Biochemist: The target is the bacteriophage Gp15 protein from Bacillota, shown with this sequence: MLWERTARSRHPQHNEVYYDIWDDWELIEASFLSQYGIRLRTEDDMSWAEFCSLLSGIMPETPLGRIVGIRAEKDPKVIKEFTKEQKKIRNDWILRRNRKLMEDPANYNKYWSDFQNWAKTAFSK

The starting design is a 67-residue minibinder: SRDEELSRRLDIIIEYMQSPSADLEIALKLKKYLLIQVKAAADSNIKISKIRSYIEIARNKIEELAQ

The two are predicted to dock like this:
Amino acid sequence: MLWERTARSRHPQHNEVYYDIWDDWELIEASFLSQYGIRLRTEDDMSWAEFCSLLSGIMPETPLGRIVGIRAEKDPKVIKEFTKEQKKIRNDWILRRNRKLMEDPANYNKYWSDFQNWAKTAFSK
Amino acid sequence: SRDEELSRRLDIIIEYMQSPSADLEIALKLKKYLLIQVKAAADSNIKISKIRSYIEIARNKIEELAQ
């Protein structure tokens, strides 16, 4: 059903980042090379603003984009059909993100507050 | 300017990281803070080479202190 696909695709793209610039640096390098022809390892004069803008434009078919798509999947029916490797990619991300949240209490508190607000509005109907 | 303030914060963190008296617990907290500042400044005109260099300095110092 169309509404089922729309609800699924809305979730992961607007509220969370599904990569970490430094943990995923090699994927980012590969994606910049494949999509833009830019060799980040030797790029010295690009501003941080330009880098962030180009990073936000990385497409789903790049090395980073494929990994982000796996990490961001929220639909249990789709996740059930993941290969063993895809499940490992997703589970490794969840553990890594949870560890970072616990290491930074300000981010953890904000994450829980945002989650509680989402749950309140989702059930108020 | 916001770029000048960001650059000053990064410089202070890196000066501490390069200090012979740097402590591992403080260095770990400052690395997290540095990464948060860089990510929050997505409109910065600071050169990527400077940011890449500062992240690498912090990473190497933490590896050294953790030995």

How does it sit?

Structural biologist: Every structure and change in binding here is computed, not measured. The loop between the binder's second and third helices forms backbone hydrogen bonds with target Trp48 and Ala49. Binder Ile48 nestles among target Glu43, Met46, Trp48 and Phe51, while binder Leu35 and Ile55 meet target Trp22. Salt bridges join binder Lys32, Lys39 and Arg52 to target Glu103, Asp20 and Asp44, respectively.

Biochemist: Each round compares a swap in the binder with the incumbent, the best design so far. What does tyrosine in place of Ile51 do?

Structural biologist: Predicted binding is about the same. Both side chains lean from the third helix onto target Trp48, so an aromatic ring seems to offer no advantage. The start remains the incumbent.

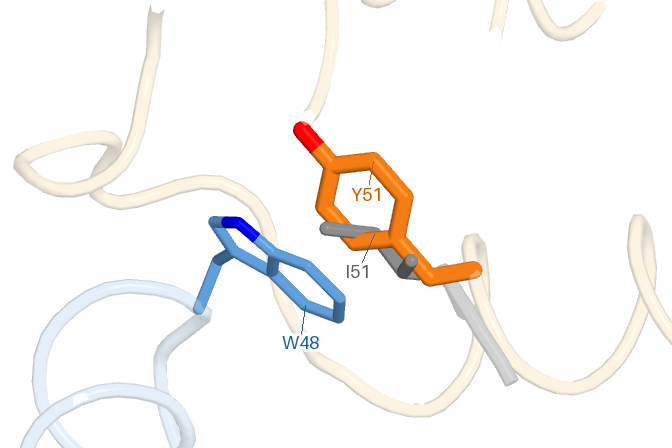
Tyrosine (orange) in place of Ile51 (gray), with target Trp48 in blue. Only one of the repeated predictions is pictured each time, with dashes for its possible hydrogen bonds; the text counts only contacts that most of the models share.

Biochemist: And aspartate in place of Asn45?

Structural biologist: It is predicted to bind much as before. Either loop residue only grazes target Ser47, probably leaving the new charge little to do.

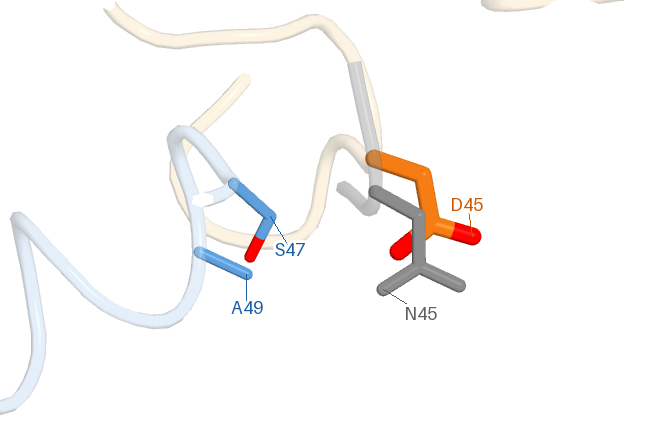
Aspartate in place of Asn45, with target Ser47 and Ala49.

Biochemist: What about leucine in place of Ala41?

Structural biologist: The prediction hardly moves. Despite its size, leucine at this second-helix position merely brushes target Trp48, as alanine does.

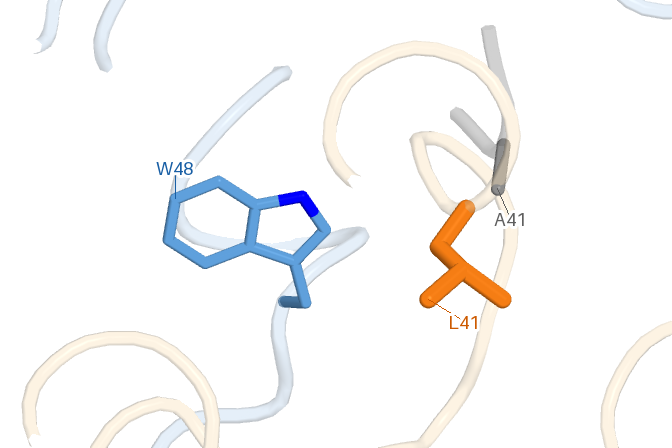
Leucine in place of Ala41, with target Trp48.

Biochemist: Next door, tyrosine in place of Ala42?

Structural biologist: Computed binding stays level. Both residues rest against target Cys52 from the loop. Binder Leu30 and Tyr33 pick up contacts with target Trp112, without evident benefit.

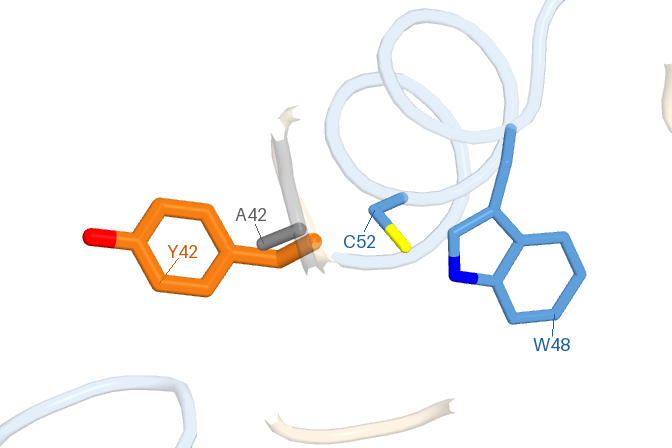
Tyrosine in place of Ala42, with target Trp48 and Cys52.

Biochemist: How does glutamine in place of Ile46 fare?

Structural biologist: That swap is predicted to weaken binding. The backbone hydrogen bond to target Trp48 survives, so the contacts don't explain the loss. Perhaps the branched, nonpolar isoleucine helps shape the binder's loop.

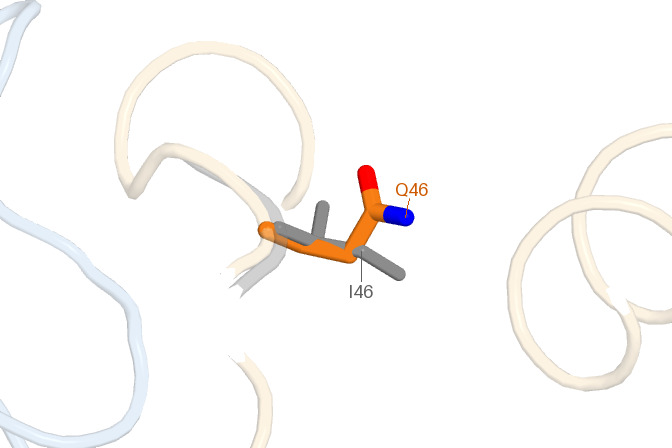
Glutamine in place of Ile46, with no target residue near enough to draw.

Biochemist: And leucine in place of Lys47?

Structural biologist: It is predicted to bind far worse. This loop lysine lies against target Asp45 and hydrogen-bonds to its backbone. A positive side chain plausibly suits that acidic stretch, but the variant cannot be placed reliably on the target, so the explanation is tentative.

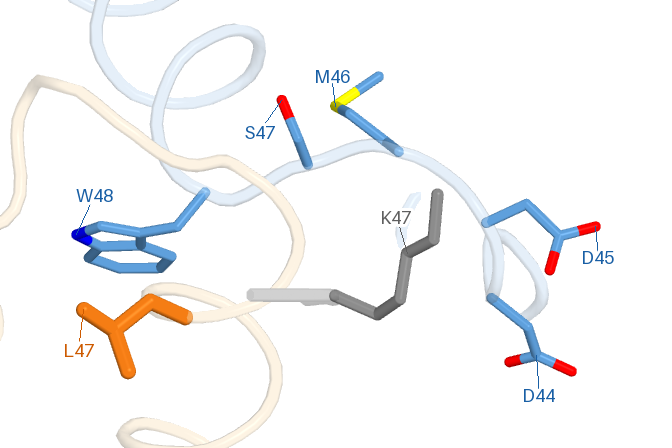
Leucine in place of Lys47, overlaid on the earlier design's pose, with target Asp44, Asp45, Met46, Ser47 and Trp48.

Biochemist: What comes of glutamine in place of Ile55?

Structural biologist: No real change in binding is predicted. Glutamine keeps isoleucine's contact with target Trp22, suggesting that this third-helix site tolerates a polar tip.

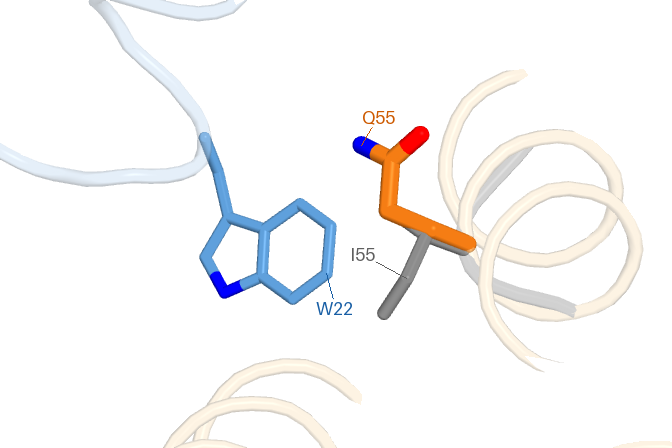
Glutamine in place of Ile55, with target Trp22.

Biochemist: How about tyrosine in place of Ala41?

Structural biologist: This round is a predicted tie. Tyrosine, like alanine, scarcely reaches target Trp48. Among shifts elsewhere, binder Arg59 gains a salt bridge to target Glu26, while binder Lys39 loses its bridge to target Asp20.

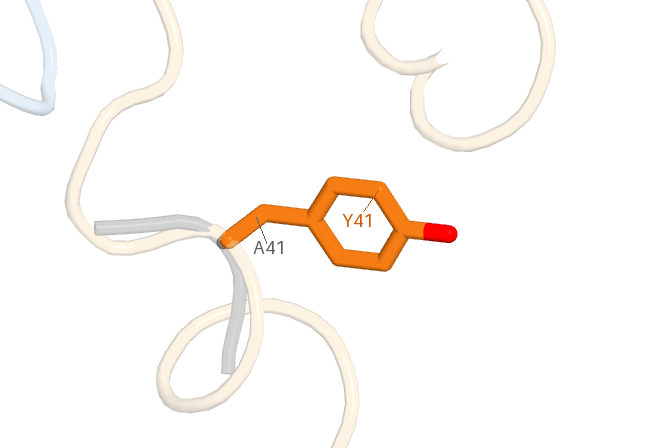
Tyrosine in place of Ala41, with no target residue close enough to show.

Biochemist: And tyrosine in place of Ile46?

Structural biologist: Binding is predicted to weaken greatly. The backbone bond to target Trp48 again persists, although binder Ser44 stops touching that tryptophan. Since glutamine also does worse, I infer that the loop prefers a compact, nonpolar side chain here.

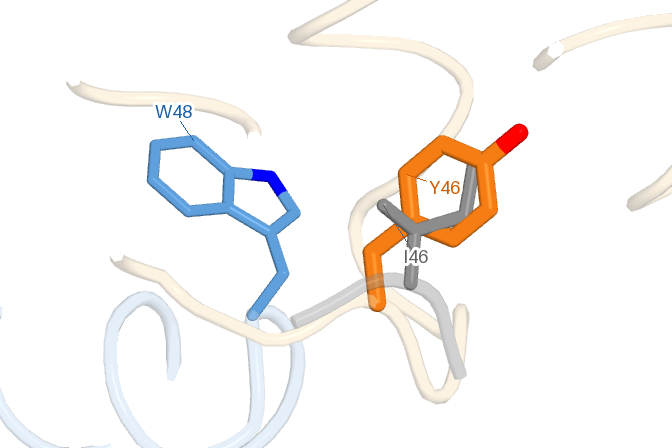
Tyrosine in place of Ile46, with target Trp48.

Biochemist: What happens with proline in place of Val38?

Structural biologist: The variant is predicted to bind worse. Valine, in the second helix, sits against target Trp48 and hydrogen-bonds to it through the binder's backbone. Proline holds no lasting contact, and binder Ala41 takes up a backbone bond to that tryptophan. Proline may distort the helix, which would fit binder Lys39 and Ala42 also losing their partners.

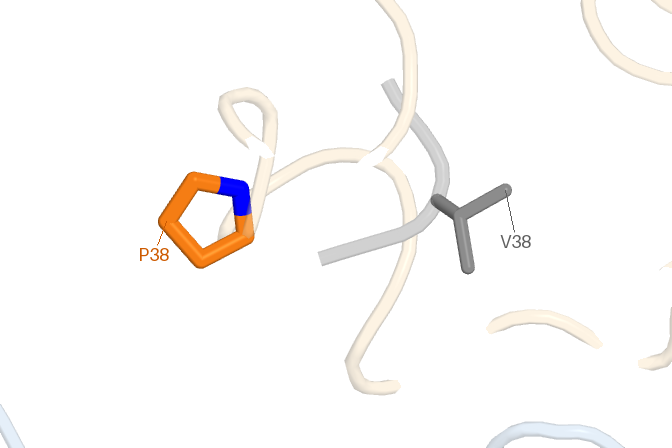
Proline in place of Val38, with no target residue within drawing range.

Biochemist: What about leucine in place of Lys32?

Structural biologist: This swap is predicted to weaken binding sharply. Leucine reaches from the second helix to target Tyr108 and Tyr111, but gives up lysine's packing and salt bridge with target Glu103. The new nonpolar contacts apparently cannot replace that charge pairing.

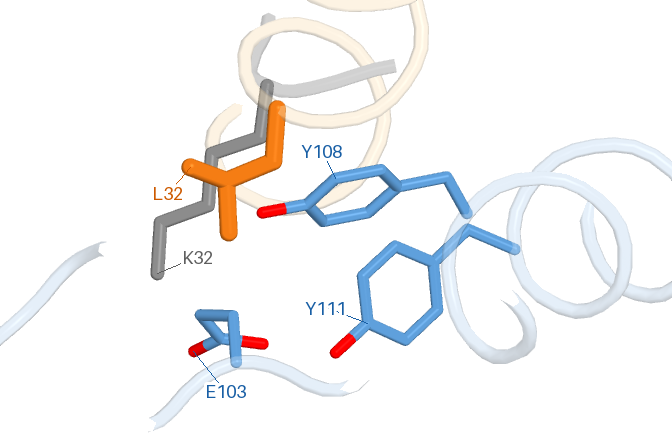
Leucine in place of Lys32, with target Glu103, Tyr108 and Tyr111.

Biochemist: And glycine in place of Ala42?

Structural biologist: It is predicted to bind about as well as the incumbent. Alanine's packing against target Cys52 gives way to glancing contact with target Trp48, Ala49 and Cys52, so the methyl group seems dispensable.

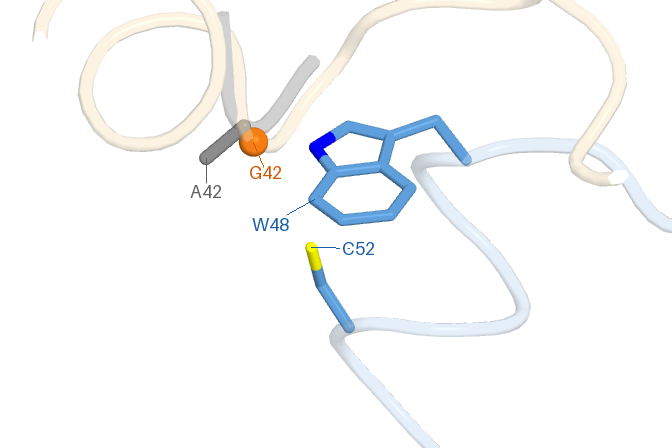
Glycine in place of Ala42, with target Trp48 and Cys52.

Biochemist: What does phenylalanine in place of Ala41 do?

Structural biologist: Predicted binding is essentially unchanged. Like alanine, leucine and tyrosine, it only skims target Trp48. Added bulk here seems to find no surface to cover.

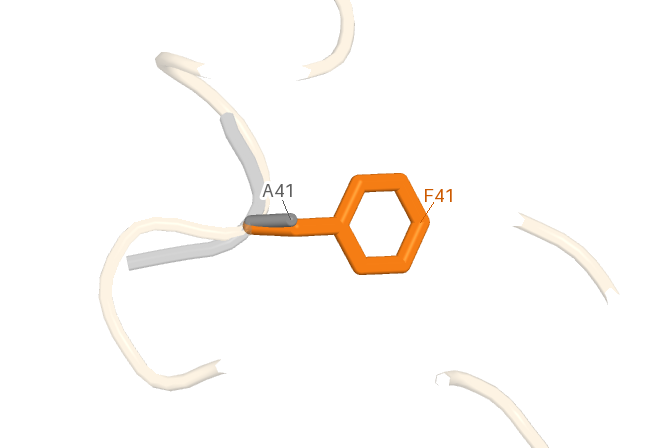
Phenylalanine in place of Ala41, with no target residue near enough to appear.

Biochemist: And valine in place of Ala42?

Structural biologist: The two designs are predicted to bind similarly. Valine keeps the contact with target Cys52, and new second-helix contacts with target Tyr108, Trp112 and Phe115 bring no clear gain. The start is still the incumbent.

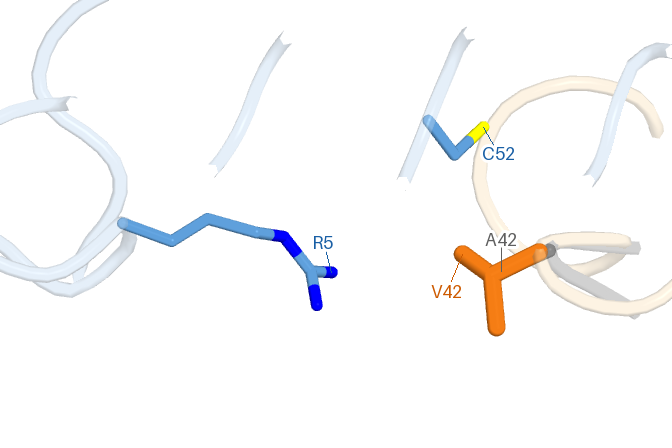
Valine in place of Ala42, with target Arg5 and Cys52.

Biochemist: How does leucine in place of Ile55 fare?

Structural biologist: It is predicted to bind better, and becomes the incumbent. Leucine lies against target Trp22, as isoleucine and glutamine do, but its nonpolar shape, branching farther from the backbone, may suit the ring or the helix better. Binder Tyr33 also gains a hydrogen bond to target Trp112, and binder Arg59 one to the backbone of target Trp22. Each bond also appears in variants that bring no improvement, so the contacts don't settle the cause.

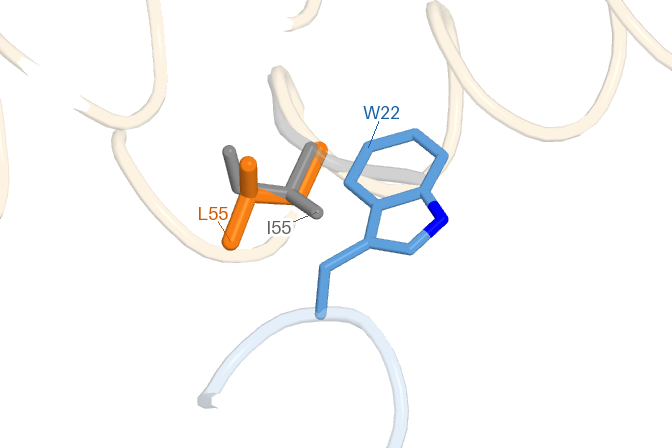
Leucine in place of Ile55, with target Trp22.

Biochemist: With Leu55 carried forward, what about valine in place of Gln37?

Structural biologist: The swap is predicted to strengthen binding, and it is kept. Glutamine has no consistent partner on the target, whereas valine tucks against target Tyr108 and Trp112 from the second helix. A small hydrophobic side chain probably suits those rings better than a polar amide does.

Other contacts shift too. Binder Ile13 meets target Phe115, and binder Tyr16 moves from target Trp118 to Ala119 and Phe123. Binder Glu15 and Lys29 let go of target Phe123 and Tyr111, respectively.

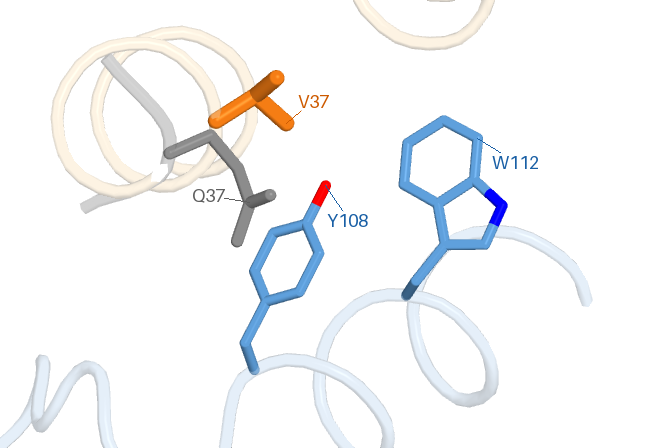
Valine in place of Gln37, with target Tyr108 and Trp112.

Biochemist: Which design is best overall?

Structural biologist: The one with leucine in place of Ile55 and valine in place of Gln37, which is predicted to bind far better than the start and has a confidently modelled interface. Its sequence is: SRDEELSRRLDIIIEYMQSPSADLEIALKLKKYLLIVVKAAADSNIKISKIRSYLEIARNKIEELAQ

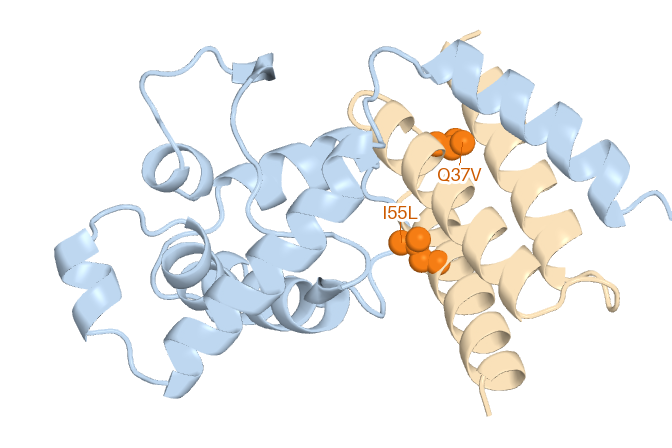
The whole final complex, with the target pale blue, the binder pale orange, and binder Val37 and Leu55 as orange spheres.

Biochemist: So what does this target want from a binder?

Structural biologist: The predictions favor nonpolar side chains against its aromatic rings: binder Leu55 on target Trp22, and binder Val37 on target Tyr108 and Trp112. In the final model, binder Ile13, Tyr16, Ile26 and Leu30 extend that cover over target Phe115, Trp118 and Phe123.

Around target Trp48, they favor keeping binder Val38 and Ile46, with binder Lys47 beside the target's acidic loop. Binder Ile48 supplies hydrophobic packing there and binder Arg52 a salt bridge, though no swap tests either. Lysine is also favored over leucine at binder position 32 in the starting design, although its salt bridge is absent from the final model.

The predictions argue against leucine for either of those lysines, proline at binder position 38, and glutamine or tyrosine at 46. Binder positions 41, 42, 45 and 51 tolerate the swaps tried, but neither extra bulk nor extra charge there brings a predicted gain.